# An antibody Fv against a DUF943 family protein

The starting design was an antibody Fv set against a DUF943 family protein from Enterobacterales, whose sequence here may cover just one domain. All structures and binding outcomes below were computed, not measured.

Target: MLVIFVSAVWWLSKPTEIIAAHGKSILLVKHFPYFKSQKIAWWEANKDMLKEKYGLPVTDEEGFYTVYILDYGDGYRVNRGTDEDADLLCFDDMKSKANCIEKEPLFRISHSRNIPLSYE

Starting design: VH: EVQLQQSGAELVKAGASVKLSCPASGLTISRENFHWVKQRPEQGLEWIGRIDTLVGQTKFDPKFQGKATITADTSSNTAYLQLSSLTSEDTAVYYCARPRRRGLDYWGQGTTLTVSS VL: DIQMTQSSSSFSVSLGDRVTITCKATEDIDNNLAWYQQKPGSAPRLLISGASTLQTGVPSRFSGSGSGKDYTLSITSLQTEDVATYYCQQHKKYPVTFGGGTKLEIK

Folding the sequences together gives this model.
Amino acid sequence: MLVIFVSAVWWLSKPTEIIAAHGKSILLVKHFPYFKSQKIAWWEANKDMLKEKYGLPVTDEEGFYTVYILDYGDGYRVNRGTDEDADLLCFDDMKSKANCIEKEPLFRISHSRNIPLSYE
Amino acid sequence: EVQLQQSGAELVKAGASVKLSCPASGLTISRENFHWVKQRPEQGLEWIGRIDTLVGQTKFDPKFQGKATITADTSSNTAYLQLSSLTSEDTAVYYCARPRRRGLDYWGQGTTLTVSS
Amino acid sequence: DIQMTQSSSSFSVSLGDRVTITCKATEDIDNNLAWYQQKPGSAPRLLISGASTLQTGVPSRFSGSGSGKDYTLSITSLQTEDVATYYCQQHKKYPVTFGGGTKLEIK
Repeated sequence: MLVIFVSAVWWLSKPTEIIAAHGKSILLVKHFPYFKSQKIAWWEANKDMLKEKYGLPVTDEEGFYTVYILDYGDGYRVNRGTDEDADLLCFDDMKSKANCIEKEPLFRISHSRNIPLSYE
Repeated sequence: EVQLQQSGAELVKAGASVKLSCPASGLTISRENFHWVKQRPEQGLEWIGRIDTLVGQTKFDPKFQGKATITADTSSNTAYLQLSSLTSEDTAVYYCARPRRRGLDYWGQGTTLTVSS
Repeated sequence: DIQMTQSSSSFSVSLGDRVTITCKATEDIDNNLAWYQQKPGSAPRLLISGASTLQTGVPSRFSGSGSGKDYTLSITSLQTEDVATYYCQQHKKYPVTFGGGTKLEIK
């Protein structure tokens, strides 16, 4: 039960699912890896696809970019007032009033021409 | 205790740019919303915009699009307002403020900006 | 954008008066309304949020009421320290907007 159970739970873990990209710097996901090394490996394995498919990230004129990976959580919901901005992040690129998620940061990638890749 | 200790008065020539600072103490700014508010002499309050420091998202009053840039630096625990192409209309006191719940309950003391010709 | 109108720019008042300051929004703001007090040379101070929720340290002589588009700030026994300019502010949606302010002046 013991080793087999642990292996089966790990094997049944769902792969990371990309739900949406917003503002060319924000990525919403499900089932993001728990450990930092796995998060880095996922980013490195997917960064070219993310650029091709979602145009993420966009570098500024200084060559700097930041990518924010957030948990999709319970999904989009309606923000009923700006006070909810303390707990919600809302996206203006959506037509629906249900355009906000709970703020659940998972990972951040930063890079510039003069500074090595930073993972947080 | 939360304090927003804004930078001192600035005198800047028209056409130049200025960057006003709002160092914070008593909180870590990595998950905060910071607002900037303008008040011209003998005038009311004008909302400029805000930054959500978690993801660097900004929102602005349309009147300040292209005029104002709002940034934050988590390593120095400081929010910034940059104003470009200064004119006499930019002479004002500039406040930084932070919401807690349902309103801006922490305010800096304000920075007076004077734009000279 | 939601515009906020305070109908009077100033009131002449006497100590001990009951003072009522009104604020009107161009659309329903669902009690997403704050009131601020500002004295000369100082930053605004939040008095009331959510139309009626009194902030910590604000004297109980201050109250807020209203709904929909129409809101009021009341002071039931004016004190000398209450002589200031009062602003309403909607926090329903961006851009955040303030009323033009109402200044209290002693007769």

HC and LC mark the binder's heavy and light chains, each numbered sequentially. HC Val55 in CDR-H2 rested on the target's hydrophobic strand residues Ile26, Tyr68, Leu70 and Leu89. HC Arg50, Lys59 and Arg102 formed salt bridges with target Asp85, Asp92 and Asp83, respectively, while CDR-L3 met target Thr82. Each variant was built from the best design so far and compared with it.

## CDR-H2 and the acidic loop

The first variant combined HC L54N and LC K92S. HC Leu54 had packed against target Lys103 and Pro105, while LC Lys92 grazed the target loop from Arg80 to Thr82. The modelled interaction got weaker, and no reliable pose emerged. Polar asparagine may be a poor substitute for leucine against proline and the lysine's hydrocarbon stem.

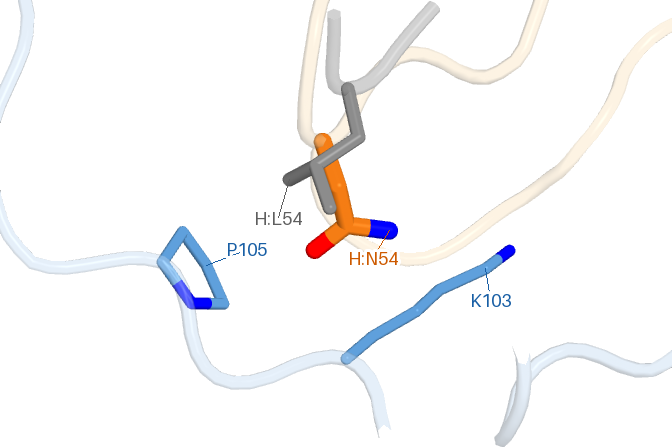
HC L54N beside target Lys103 and Pro105, with the old side chain gray, the new one orange and target residues blue. Each close-up shows one of several predicted models, with close polar atoms joined by dashes; a bond that most other predictions lack is treated as absent in the text.

LC K93F and Y94W came next, both in CDR-L3. LC Lys93 had only brushed target Thr82, whereas LC Tyr94 packed on Thr82 and Asp85 and hydrogen-bonded to the latter. Predicted binding was about the same, and neither mutation was kept. Phenylalanine stayed peripheral, and tryptophan held only Thr82. HC Asn33 gained a hydrogen bond to target Lys103, perhaps offsetting the lost contacts.

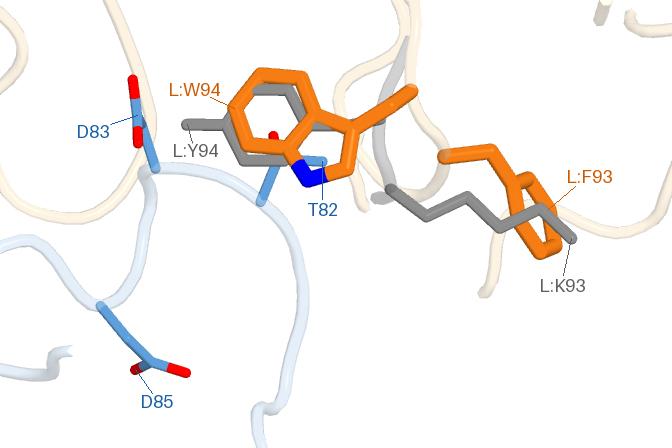
LC Y94W and K93F with target Thr82, Asp83 and Asp85.

HC V55M altered the valine on the hydrophobic strands, and the accompanying HC R102K replaced a CDR-H3 arginine that packed against and bonded with target Asp83. This variant was predicted to bind worse and could not be placed with confidence. Methionine may fit less neatly than compact valine, or lysine may miss arginine's broader hydrogen bonding.

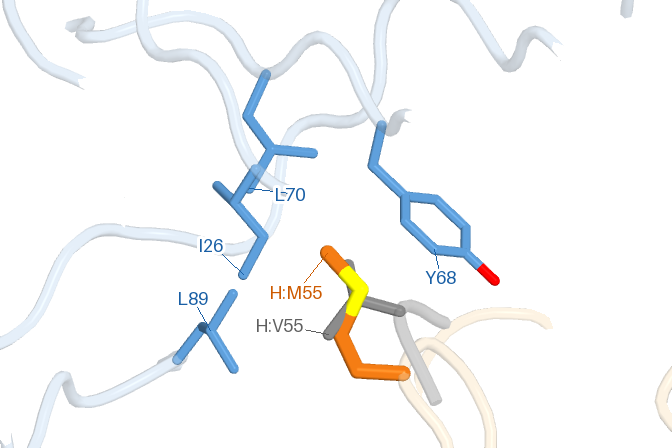
HC V55M with target Ile26, Tyr68, Leu70 and Leu89.

LC Y94W was then paired with HC L104G in CDR-H3. The tyrosine lay against target Thr82 and Asp85, while the leucine had no lasting target contact. The modelled interaction got stronger, making this the best design so far. Neither new residue touched the target steadily, so the contacts did not explain the gain. Glycine may have let CDR-H3 settle differently.

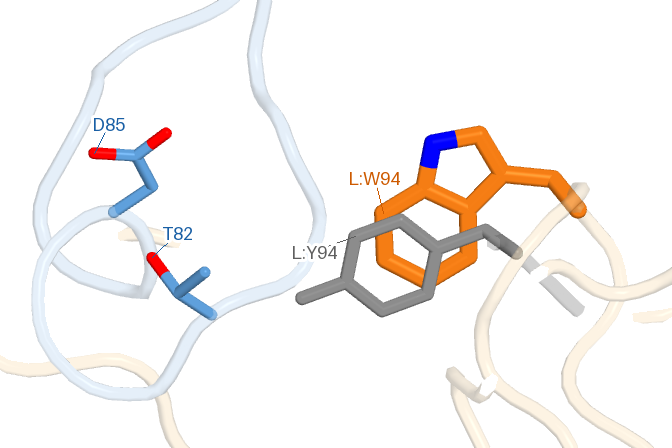
LC Y94W with target Thr82 and Asp85.

## Around target Lys103 and Thr82

HC L54F enlarged the residue on target Lys103 and Pro105, while LC S49D replaced a framework serine hydrogen-bonded to target Asp83. The pair was predicted to weaken binding. Phenylalanine reached target Leu70 and Leu89 as well, but the new aspartate made no steady contact. Repulsion from Asp83 or crowding by the ring could have outweighed the extra packing.

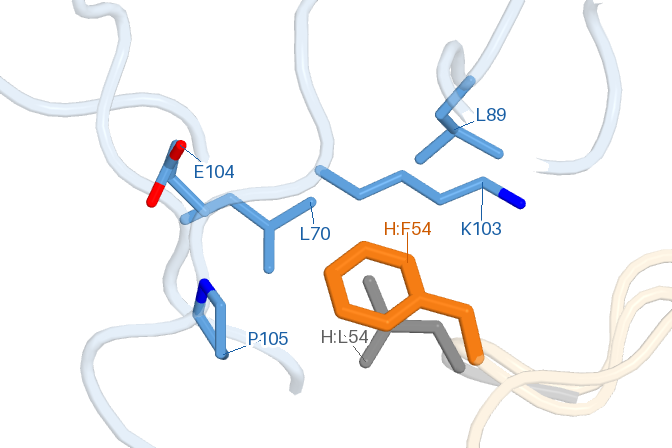
HC L54F with target Leu70, Leu89, Lys103 and Pro105.

The next variant carried HC D52E and LC H91Y. HC Asp52 had packed on target Leu89 and formed a salt bridge with Lys103, and LC His91 had packed on target Gly81 and hydrogen-bonded to its backbone. It was predicted to bind more tightly, and both mutations were carried forward. The longer glutamate kept the aspartate's contacts and added packing along Lys103. Tyrosine lay against target Glu84, with its backbone hydrogen-bonded to Thr82, and HC Arg100 gained a salt bridge to target Asp87. Either mutation may have improved the fit.

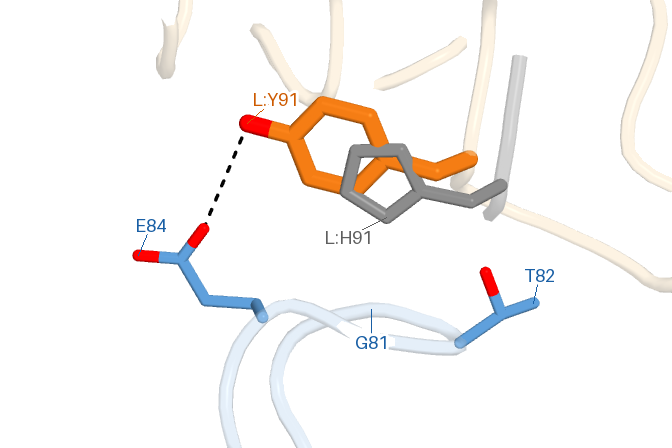
LC H91Y with target Gly81, Thr82 and Glu84.

HC L54Q was tried with HC R102E. By now the leucine touched target Leu70 as well as Lys103 and Pro105, and the arginine only skimmed target Glu84. The modelled interaction got much weaker, with no dependable pose. Likely causes were a polar group on a hydrophobic surface and a negative charge facing the acidic loop.

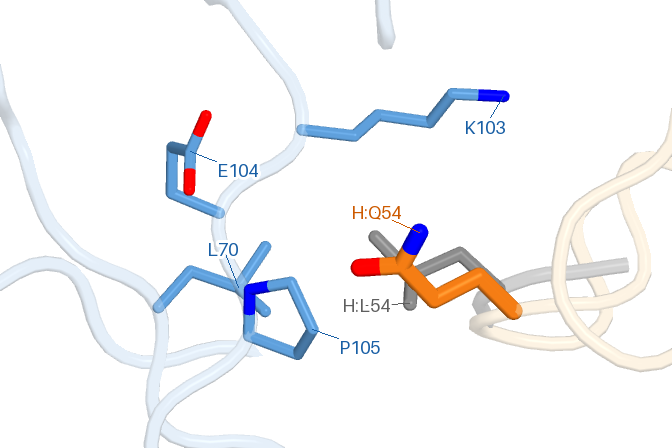
HC L54Q with target Leu70, Lys103 and Pro105.

HC L54F returned alongside LC Y91F, changing the leucine on target Leu70, Lys103 and Pro105 and the tyrosine at target Thr82 and Glu84. This combination was predicted to bind far worse. LC Phe91 preserved the tyrosine's contacts and HC Phe54 added target Leu89, but HC Arg100 lost target Ala86 and Asp87. The bulkier residue at HC 54 may have disturbed the seating, though the missing hydroxyl could also have mattered.

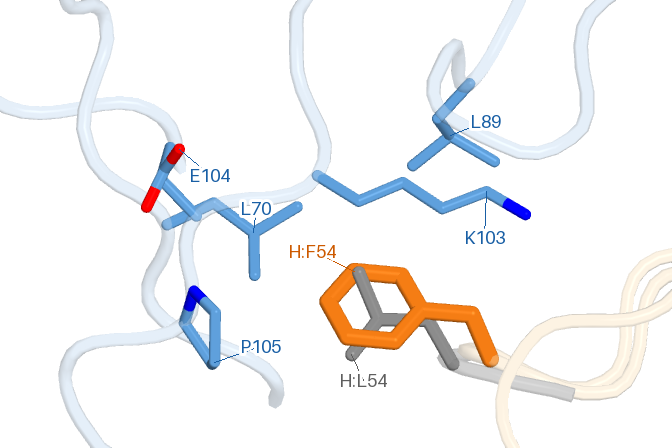
HC L54F with target Leu70, Leu89, Lys103 and Pro105.

HC E52G and V55S shortened the glutamate paired with target Lys103 and the valine resting on target Ile26, Tyr68 and Leu89. Predicted binding became far weaker, and the pose was uncertain. Removing a salt bridge and hydrophobic packing together probably left CDR-H2 little to hold.

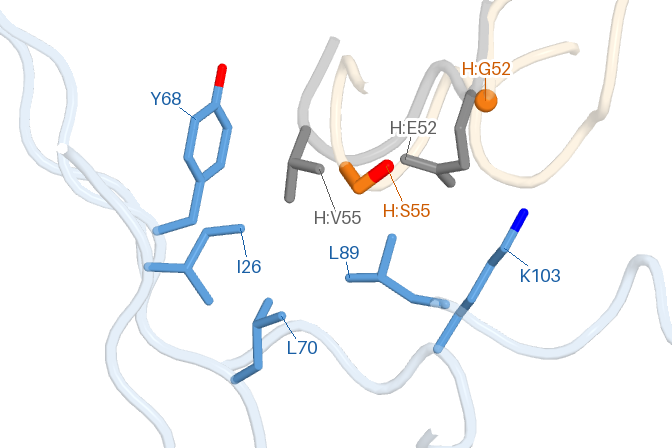
HC V55S and E52G, laid onto the earlier design's pose, with target Ile26, Tyr68, Leu89 and Lys103.

## CDR-H1 and neighbouring loops

In CDR-H1, HC R31T was combined with HC E32K. The arginine had hydrogen-bonded to the backbone of target Lys103 and packed on Lys103 and Pro105, while the glutamate scarcely reached Lys103. The variant was predicted to bind much more weakly. The pose shifted: threonine made only glancing contact, and the new lysine packed on target Asp87 and bonded to Lys103 through its own backbone. CDR-H3 lost contacts with target Glu84, Ala86 and Asp87. Arginine's long reach may have helped set the original orientation.

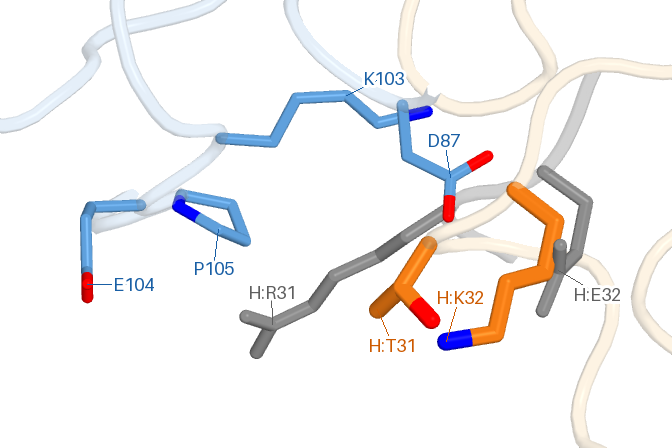
HC R31T and E32K with target Asp87, Lys103 and Pro105.

HC L54R and LC N32K put positive charges in place of the leucine on target Leu70, Lys103 and Pro105 and a CDR-L1 asparagine lightly touching target Arg80, Gly81 and Glu84. They were predicted to weaken binding greatly, leaving no trustworthy pose. Repulsion from Lys103 and Arg80, respectively, was a plausible cause.

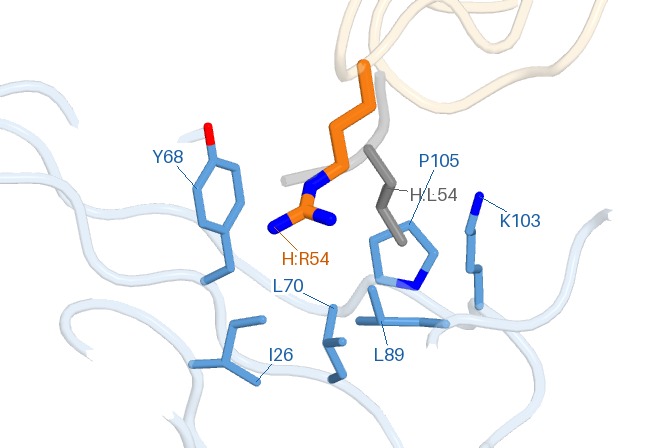
HC L54R with target Leu70, Lys103 and Pro105.

HC T28S changed a threonine with no steady target contact, and HC R100D reversed the charge of a residue that packed on target Ala86 and paired with Asp87. Together they were predicted to strengthen binding, and both were kept. Serine stayed off the target. Aspartate retained Ala86 but sat near the like-charged target Asp85. However, HC Arg101 gained a backbone hydrogen bond with target Glu84, and HC Arg102 gained packing and a salt bridge with Asp85. Breaking up the run of arginines may have positioned the remaining ones better.

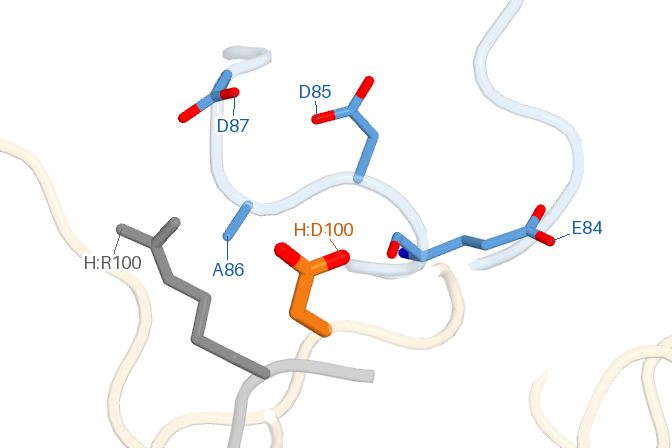
HC R100D with target Glu84, Asp85, Ala86 and Asp87.

## CDR-H2 and CDR-L3

HC R50Y replaced an arginine now salt-bridged to target Asp83, while HC L54F again replaced the leucine on target Leu70, Lys103 and Pro105. The modelled interaction got much weaker, and no convincing placement was found. Tyrosine could not balance the aspartate's charge, and the phenylalanine may have added crowding.

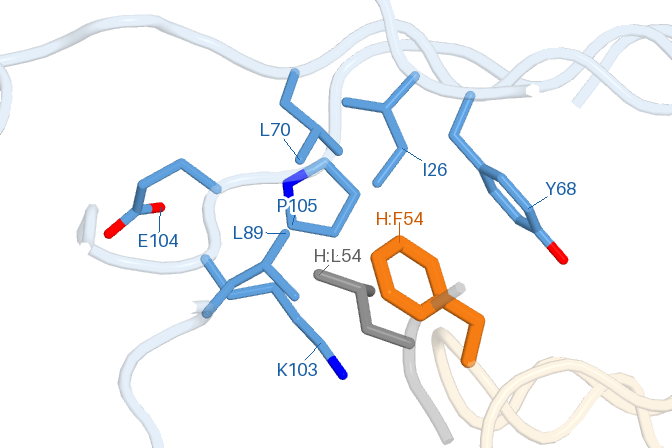
HC L54F with target Leu70, Lys103 and Pro105.

LC Y91L and K92L followed. The tyrosine had packed on target Gly81 and Glu84 and bonded through its backbone to Thr82, which the lysine merely brushed. This variant was predicted to bind more weakly. LC Leu91 kept the backbone bonds but lost the packing, and LC Leu92 stayed peripheral. A broad ring may cover this loop better than a branched side chain.

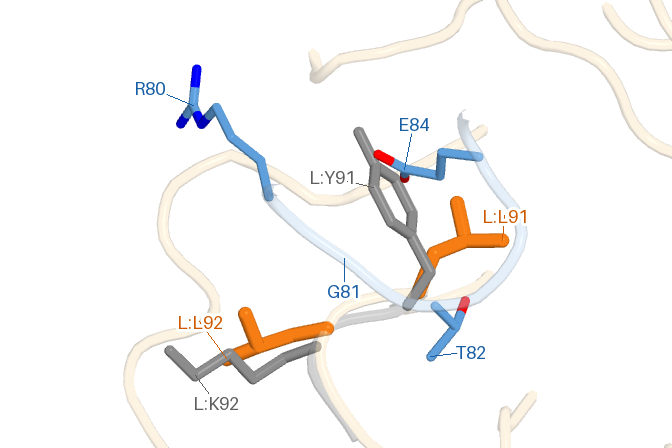
LC Y91L and K92L with target Arg80, Gly81, Thr82 and Glu84.

LC Y91F and W94Y changed that same tyrosine and the tryptophan now lying on target Thr82 and Asp83. The result was predicted to bind worse. LC Tyr94 hydrogen-bonded to target Asp85, but LC Phe91 only packed on Thr82. HC Arg31 lost a salt bridge to target Glu104, and HC Asn33 lost its hold on target Asp83 and Lys103, suggesting that changes in CDR-L3 were felt across the interface.

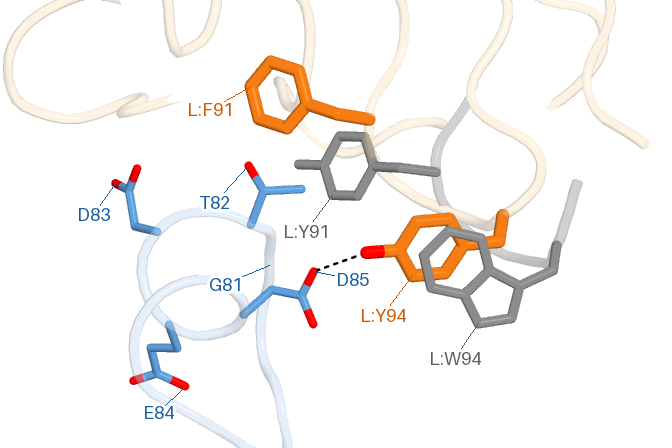
LC Y91F and W94Y with target Gly81, Thr82, Asp83, Glu84 and Asp85.

## The resulting complex

The best design overall carried HC T28S, D52E, R100D and L104G, with LC H91Y and Y94W. It was predicted to bind far better than the starting design, with a confidently modelled interface.

Final design: VH: EVQLQQSGAELVKAGASVKLSCPASGLSISRENFHWVKQRPEQGLEWIGRIETLVGQTKFDPKFQGKATITADTSSNTAYLQLSSLTSEDTAVYYCARPDRRGGDYWGQGTTLTVSS VL: DIQMTQSSSSFSVSLGDRVTITCKATEDIDNNLAWYQQKPGSAPRLLISGASTLQTGVPSRFSGSGSGKDYTLSITSLQTEDVATYYCQQYKKWPVTFGGGTKLEIK

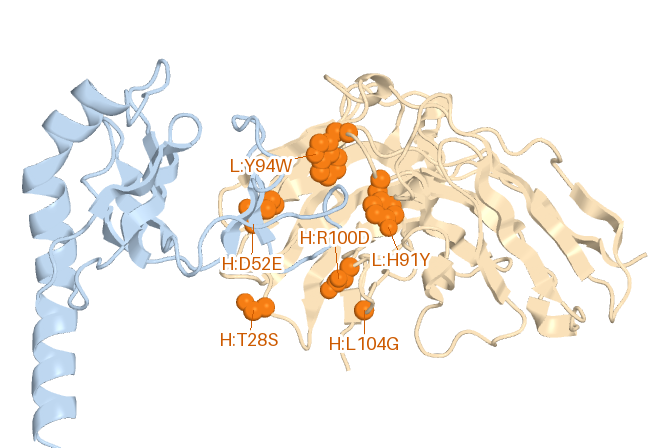
The final complex, with the target pale blue, the binder pale orange and side chains that differ from the start as orange spheres.

## What this target wants

Because mutations came in pairs, individual preferences remain inferences. The predictions favor modestly sized aliphatic residues on the target's hydrophobic patch: HC Val55 on Ile26, Tyr68 and Leu89, and HC Leu54 on Leu70, Lys103 and Pro105. Around target Lys103, they favor acidic HC Glu52 and long HC Arg31.

At the target's acidic residues, they favor well-placed positive charges: HC Arg50 at Asp83, HC Arg102 at Asp85 and HC Lys59 at Asp92. Extra positive charge was not always preferred, as the best design had aspartate at HC 100. Aromatic LC Tyr91 and Trp94 suited the target loop from Gly81 to Glu84.

The predictions argue against polar, charged or aromatic replacements at HC 54, stripping the side chains at HC 52 and 55, shortening HC Arg31, giving up LC Tyr91, and placing acids at HC 102 or LC 49.